# Fitting a minibinder to a strand edge and a helix of an M48-like peptidase

An exposed strand asks a partner for backbone hydrogen bonds, while a helix with both greasy and charged side chains asks for a mixture of packing and polar pairing. This site, near the N-terminus of a peptidase M48-like protein from Xanthomonadaceae, presented both side by side, and an 83-residue minibinder had to satisfy them together. All structures and outcomes here were computed, not measured.

Target sequence: MTDELPPSTVPQSTNLALMNFPEDQEFIQKFSDEMTGAIVACGRFLDLERLAGVTVGYDFDAALASVDLGYESAIARQYTNNSDVVAVAKAMNVRRDGKVMSHVVYNANVIDALVDPAHEHHLDALHIIAHEFGHVAELKWRDEAMPGLLLTRPEGEWVDVTLLLTILTAWEEYAACRMTGMIGDREALKHRYAQEFDRAAGYSLARAQEQIKQYRTHGDVDRLLVEAGEPIAMPLKMAGYLLGHLDAIEATDALEELCPAYAKSHLVTLIPALRAALRTVWDERDAGKGLAIFDALKALMIQAYAAAGIELTPLSEGEGYYANVPFTAETMPNGEADMIVARLRQQLGLD

Starting binder: MDKFFGVNITFKKIKDENGNKILKIIQIFNLGGKTVVVVHLIPDNADVEDIKKLMSLSRDKVIEFFDSKDKDKKKLVLENYLF

The predicted pose of the binder on its target:
């Protein structure tokens, strides 16, 4: 053992609350001790200065609702997925004494394996705990690098803002995973993150194209950008997790070998550029670039839309984008039949 | 919610009289109108496994207090040191 360990960055007056635990005093005290240890330990390699508190609850929706945000929000503070999906954890942005802080909420059903080192999911619980604290460290960096950005709507044209905020989710997960990849079962995590990315890579294009088909009917381009944006962004977010983990453990695996559906997907031209852009943000995070550090990621988001069939061309600065949505069989409601009709009308000069 | 065994933990960073950095961990347990406060005073750089061992030393006393039939005693304060 070394002579001394580094001090923990856990903030003065940080609070841990346990909610809706079973009436088992020994279990509650064991979990409390283990969770306290995990918080202190994470504070030795993550900067937890912006941690406002931690809540762990067996009723995840009640635990989320118990957190005082410190500001008014129109968005419901409930887990929005259906009842068949188990929520894991959430790092909530809160305001405390004028500062942006993070309050982390964990689903106790997911992390209660923490108390038993022999439990098959013990290492997963540790990783989940550390991962959310990675978001706390990233939030501090981002708020200091870009003061006033968090908990405000960024200024600018709405599409431009949406592109940025969307791709930032990939950066957030990349950074959290890159800071925490040493925690847990590194090889099992690699394969799980690879599987999640590969699944999203396998379905994302078809789902984006389905939204274009619906656009051909409703004609609302703003709705299209929102509705197609989700399946376009999902594999990029999942790539953020995987790429952050691979970089944390210095893995040399070829992505195409880990992710066979990805290897056959439209994403093969995007993901290498995404990885390069994410690494650049990581490498330059202390260079004082402000919001411009994300320019390459925002440009990649435009390329991701284009790869799905939505071509966004910037207009004059601050004036938004022109959206071109070319007709293809894959993006027409009736597929090849619609393309045949369109070609026939053009050839006959009808219109 | 009325099955809620209340646990709240607060971290404080202090210095002792010699200037050594101390992590003060305050555990507050609530059940059935009774309260136990357990304060742990730990070097800020202490091994986490030693911290967890120290915290576990009071576990039986906390259980015994909440299981007690003595209706007059509503609060217990314990202090533990890792030095």

The binder's first strand paired with the target's Ser13–Leu18, while its second strand and a helix lay against the target helix running from Gln25 to Arg44. Each candidate carried one or two swaps in the binder and was compared with the template, the best design up to that point.

## Arg59→Asn

Arg59, on the binder's helix, packed against the target's Gln29 and Lys30 and formed a salt bridge with Asp33. With asparagine in its place, predicted binding deteriorated, and the template was kept. Asn59 hydrogen-bonded to Gln29 and Asp33 but no longer reached Lys30, and the binder's Asn8 and Asp67 lost hydrogen bonds elsewhere. The contacts did not reveal which loss, if any, was responsible.

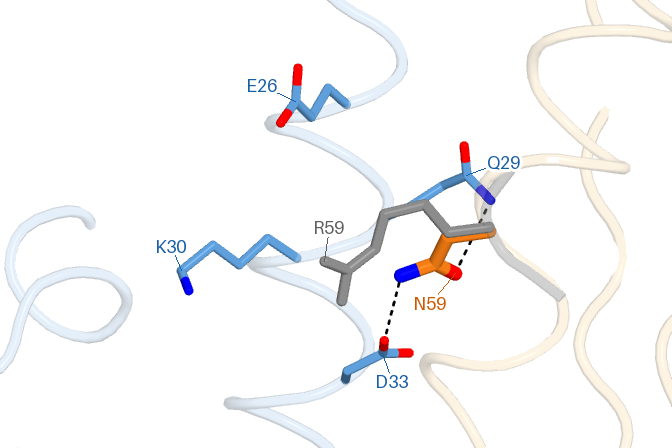
Arg59→Asn near the target's Gln29, Lys30 and Asp33, with the old side chain in gray, the new one in orange and target residues in blue. Each close-up shows one of several predicted models, with close polar atoms joined by dashes; a bond that most other predictions lack is treated as absent in the text.

## Val7→Ala

Val7, in the binder's first strand, paired its backbone with the target's Leu18 and touched the side chains of Leu18 and Ile28. Alanine sent predicted binding up, and this candidate became the template. Ala7 kept both interactions with Leu18 and let go of Ile28, which the binder's Phe29 picked up. The binder's Phe5 also gained a backbone hydrogen bond to the target's Phe21. The smaller side chain may have let its neighbours settle more closely.

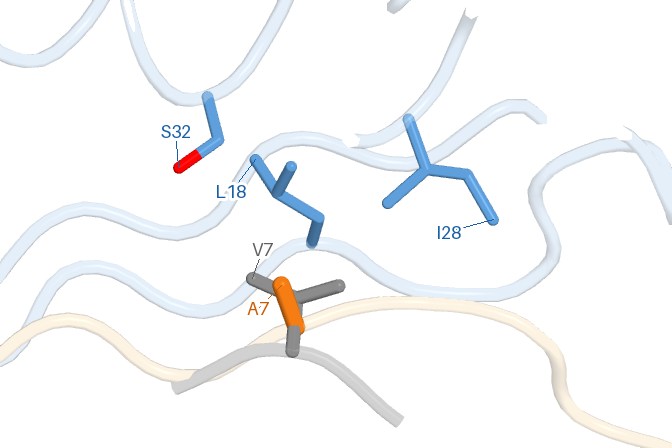
Val7→Ala beside the target's Leu18, Ile28 and Ser32.

## Asp44→Phe/Arg59→Leu

The binder's Asp44, in a loop, rested on the target's Pro7 and made a backbone hydrogen bond with its Arg44; Arg59 still bridged to the target's Asp33. All told, the double variant was predicted to bind far more weakly and was dropped. Phe44 kept the loop's contacts, while Leu59 lay against Glu26 and Gln29 with nothing to offer Asp33. Losing a polar partner for that carboxylate was a plausible cost, though the swaps were not tested separately.

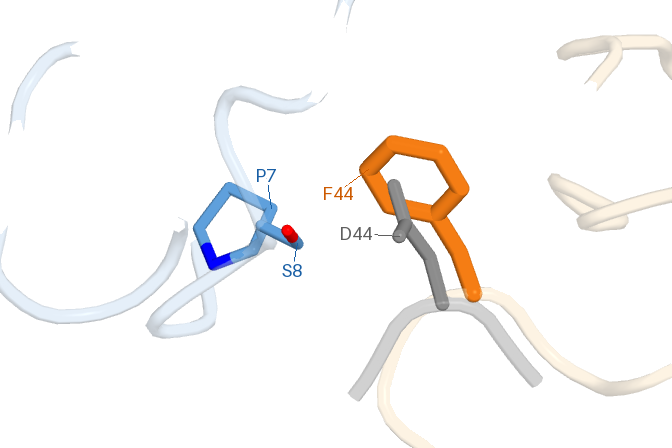
Asp44→Phe beside the target's Pro7 and Ser8.

## Asp47→Thr

Asp47, in the loop before the binder's helix, only grazed the target's Leu5 and Arg44. The modelled effect of threonine on binding was detrimental, so aspartate stayed. Thr47 packed against Leu5, but the binder's Lys52 lost touch with the target's Gly37. Aspartate often stabilizes the start of a helix and may have helped position this one, though the contacts offered no firm explanation.

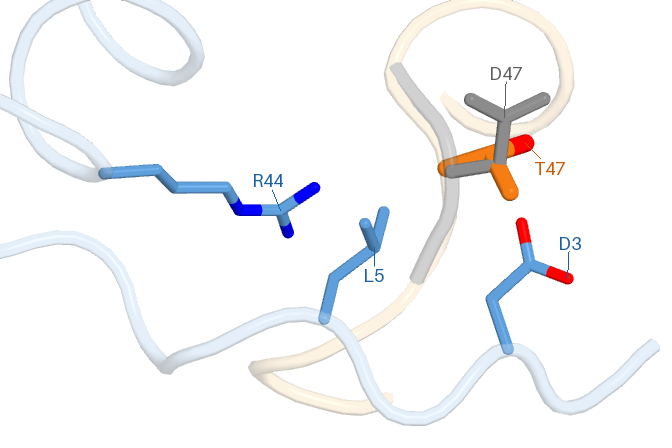
Asp47→Thr with the target's Asp3, Leu5 and Arg44.

## Ala7→Ser/Gln27→Met

The binder's Ala7 sat against the target's Leu18, and Gln27, on its second strand, hydrogen-bonded to the target's Ser32 and Asp33. Computed affinity after both swaps stood far below the template's, and neither was kept. Ser7 bonded to the backbone of Leu16 instead of Leu18, the binder's Phe5 lost its bond to Phe21, and Met27 merely packed on Ser32. Disturbed strand pairing, lost polar contacts or both could have explained the fall.

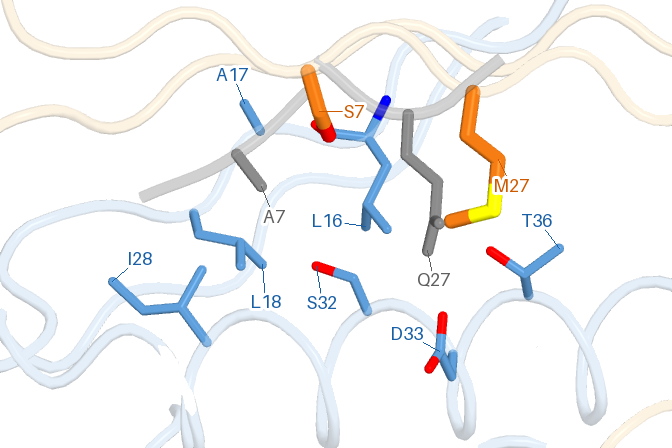
Ala7→Ser/Gln27→Met among the target's Leu16, Leu18, Ser32 and Asp33.

## Phe4→Thr

Phe4, in the binder's N-terminal loop, leaned on the target's Asn20. With threonine there, recognition of the target was expected to continue unaltered, and the template stood. Thr4 traded the packing for a backbone hydrogen bond with Asn20, suggesting that this position did not need a ring.

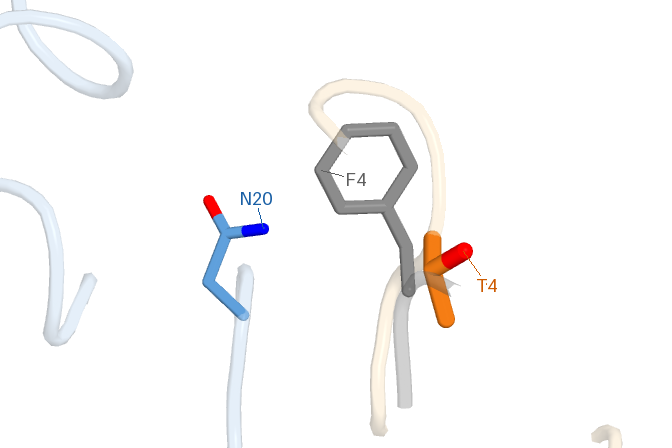
Phe4→Thr next to the target's Asn20.

## Ile63→Ser

Ile63, on the binder's helix, packed against the target's Glu26. Relative to the template, predicted binding persisted unchanged with serine, and the swap was not adopted. Ser63 hydrogen-bonded to the target's Gln29 instead. Against so polar a surface, the two contacts were apparently worth about the same.

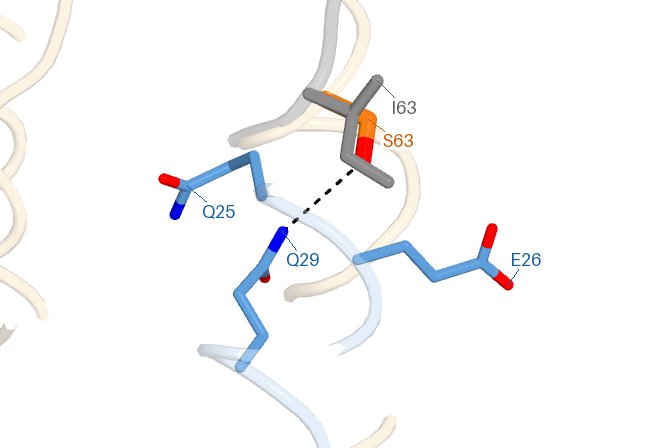
Ile63→Ser facing the target's Gln25, Glu26 and Gln29.

## Phe4→Thr/Phe5→Trp

Beside Phe4 and its contact with the target's Asn20, the binder's Phe5 bonded to the backbone of the target's Phe21 and packed on Glu23 and Ile28. The pair of swaps left modelled binding flat, so the template remained. Thr4 touched Met19, while Trp5 bonded to the backbones of Asn20 and Phe21 and kept Glu23 but not Ile28. Since Phe4→Thr alone had been neutral, the larger ring seemed to bring no net benefit.

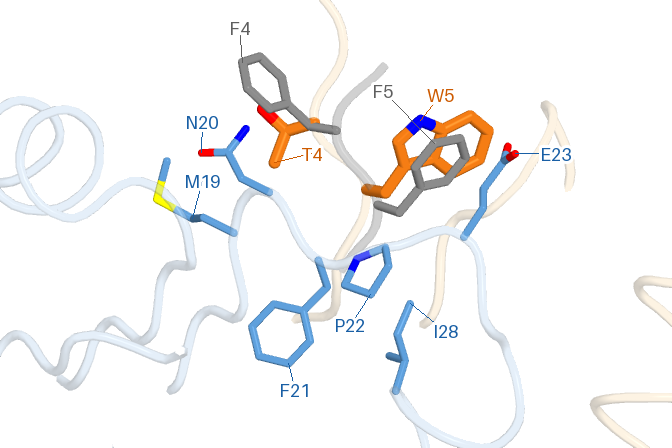
Phe4→Thr/Phe5→Trp along the target's Met19–Glu23 and Ile28.

## Phe11→Lys/Arg59→Ala

Phe11, in the binder's first strand, nestled among the target's Val10, Thr14, Thr36, Ile39 and Val40, its backbone paired with Ser13 and Thr14. Arg59 spanned the target's Gln29, Lys30 and Asp33. This candidate was predicted to bind much more weakly and was discarded. The binder adopted a different pose, in which neither new residue held a steady contact. Burying a charge in a largely nonpolar pocket would have been costly, but the simultaneous loss of arginine prevented assigning blame.

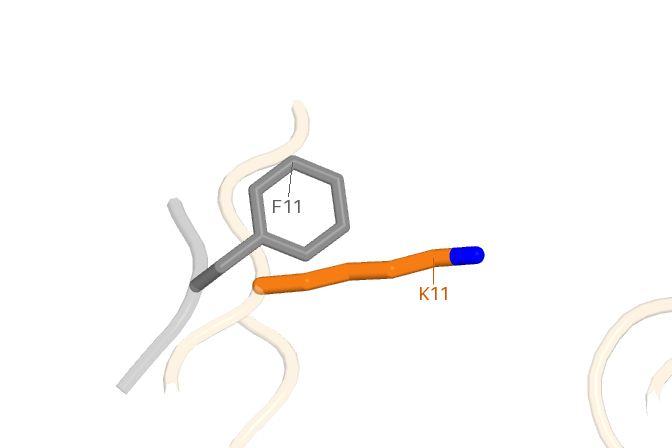
Phe11→Lys, with the old binder laid onto the new pose and no target residue close enough to draw.

## Phe29→Thr

The binder's Phe29, on its second strand, covered the target's Ile28, Gln29 and Ser32. The predicted effect of threonine was strongly detrimental, and phenylalanine was retained. Thr29 made only a hydrogen bond to the target's Gln29, and the binder's Gln27 switched from Asp33 to Gln29. A small polar group evidently could not replace a broad ring lying across the helix.

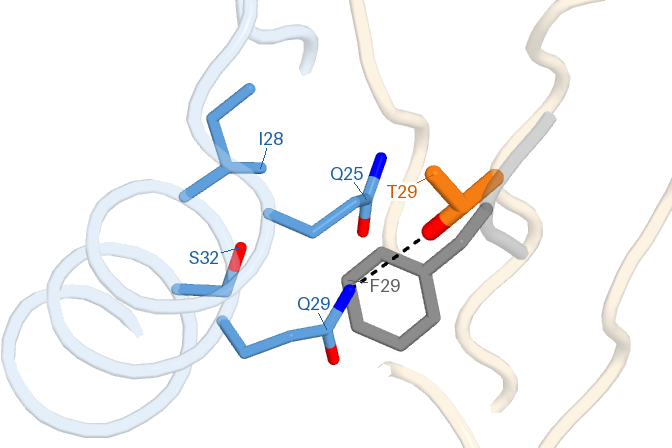
Phe29→Thr opposite the target's Ile28, Gln29 and Ser32.

## Phe11→Met/Ala46→Arg

The binder's Phe11 filled the pocket between the target's strand and helix, and its loop residue Ala46 made a backbone hydrogen bond with the target's Arg44. Computed affinity after these swaps stood level with the template's, and they were not carried forward. Met11 packed on Thr14, Thr36 and Ile39, though not Val10 or Val40, and Arg46 kept the backbone bond. The pocket appeared to accept another hydrophobic side chain, at least in this pairing.

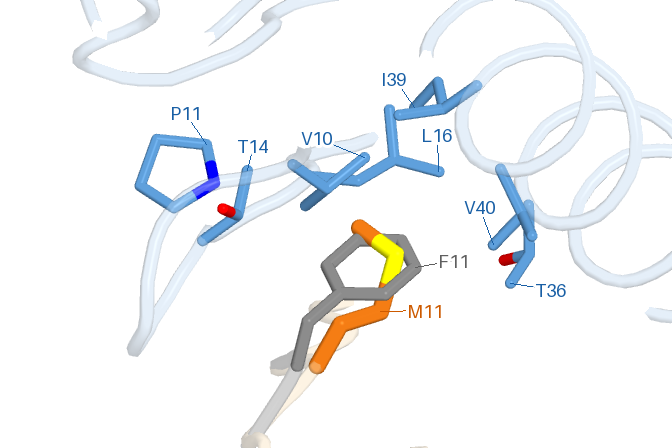
Phe11→Met among the target's Val10, Thr14, Thr36, Ile39 and Val40.

## Val62→Tyr

Val62, on the binder's helix, packed against the target's Gln29. With tyrosine, recognition was expected to deteriorate sharply, so valine stayed. Tyr62 still touched Gln29, and the binder's Leu31 newly met the target's Gln25. These contacts did not explain so large a loss; crowding by the bulky ring was one possibility.

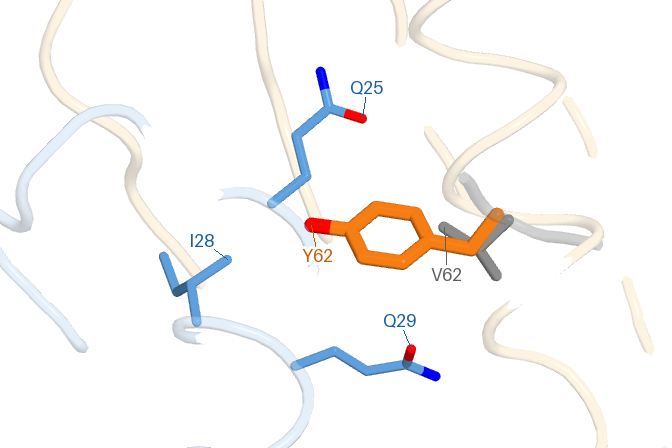
Val62→Tyr near the target's Gln25, Ile28 and Gln29.

## Phe66→Tyr

Phe66, farther along the binder's helix, lay against the target's Gln25. Predicted binding with tyrosine was unchanged, as was the template. Tyr66 packed on the same glutamine, joined by the binder's Val62. The added hydroxyl found no hydrogen-bonding partner on the target, which probably explained its lack of effect.

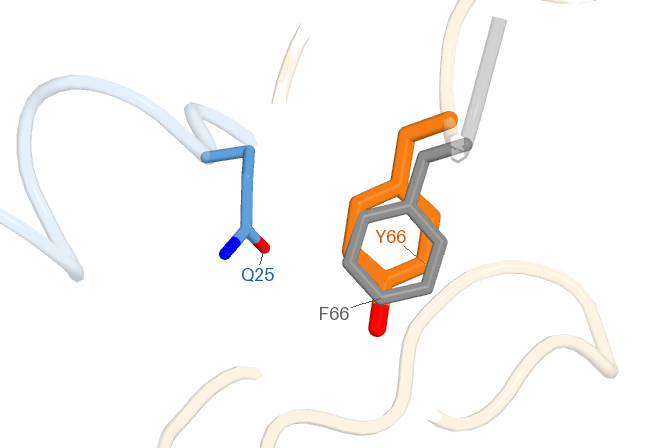
Phe66→Tyr against the target's Gln25.

## Lys12→Asp/Arg59→His

Lys12, in the binder's first strand, only brushed the target's Gln12 and Ser13, whereas Arg59 packed on its Gln29 and Lys30 and paired with Asp33. Together the swaps raised predicted binding, and both entered the template. Asp12 hydrogen-bonded to Gln12. His59 packed on Gln29, made a backbone hydrogen bond with it and hydrogen-bonded to Asp33, which the binder's Lys52 now also touched. Neither swap could be credited alone, but the gain showed that a salt bridge at position 59 was dispensable in this combination.

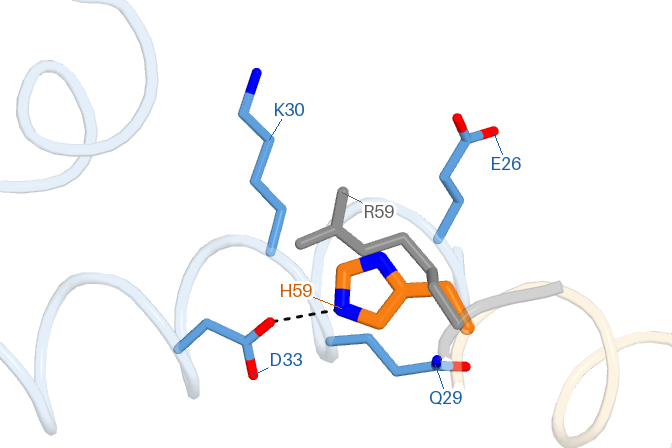
Arg59→His beside the target's Gln29, Lys30 and Asp33.

## Phe4→Leu/Lys52→Met

The binder's Phe4 touched the target's Asn20, while Lys52, on the binder's helix, lay along the target's Asp33, Glu34 and Gly37 and formed a salt bridge with Glu34. All told, the variant was predicted to bind far more weakly and was set aside. Leu4 had no stable contact, and Met52 still packed on Glu34 and Gly37 but had no charge to pair. Because position 4 had tolerated threonine, the lost salt bridge was the likelier cause, though it was not isolated.

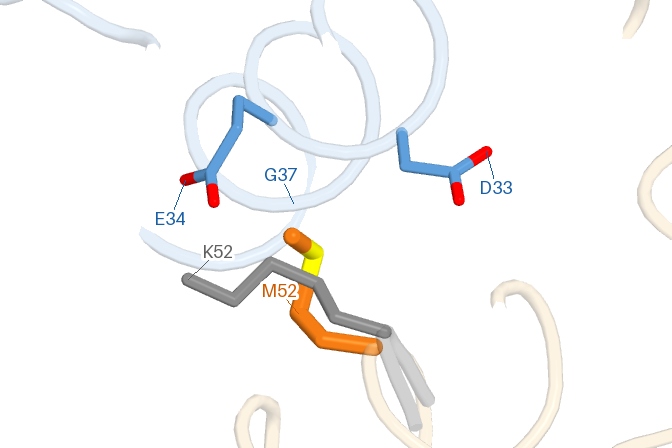
Lys52→Met with the target's Asp33, Glu34 and Gly37.

## Phe66→Leu

The binder's Phe66 still rested on the target's Gln25. The computed effect of leucine on binding was neutral, and the template was kept. Leu66 preserved that contact, and the binder's Ile63 joined it. As tyrosine had also been tolerated, this position seemed to need only some nonpolar surface.

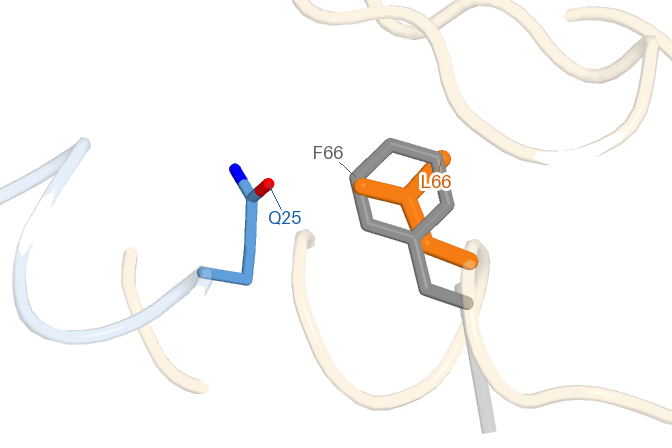
Phe66→Leu against the target's Gln25.

## The best design and what the target wants

The best design carried Val7→Ala/Lys12→Asp/Arg59→His. It was predicted to bind far better than the starting binder, with a confidently modelled interface.

Final binder: MDKFFGANITFDKIKDENGNKILKIIQIFNLGGKTVVVVHLIPDNADVEDIKKLMSLSHDKVIEFFDSKDKDKKKLVLENYLF

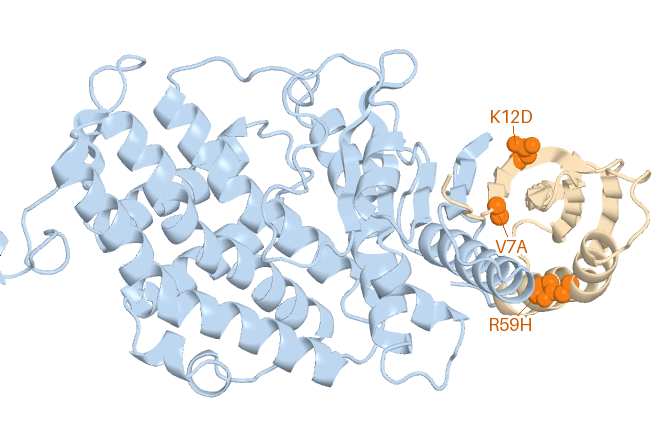
The final complex, with the target in pale blue, the binder in pale orange and the side chains that differ from the start as orange spheres.

The predictions favored a binder strand paired along the target's Ser13–Leu18, with small, nonpolar alanine at binder position 7 and a large hydrophobic residue at 11, facing the target's Thr36 and Ile39. Against the target helix, they favored a broad ring at binder position 29, compact valine at 62 and lysine at 52 beside the target's Glu34. The target's Asp33 was best served by polar partners, the binder's Gln27 and His59, the latter introduced together with Asp12. Binder positions 4, 5, 63 and 66 tolerated change, though none offered a predicted gain on that evidence.

The clearest things to avoid, by these predictions, were threonine at binder position 29 and tyrosine at 62, followed by threonine at 47 and asparagine at 59. Paired swaps also cautioned, less directly, against a charge at position 11, serine at 7 and nonpolar replacements at 27, 52 or 59, where the binder met the target's acidic side chains.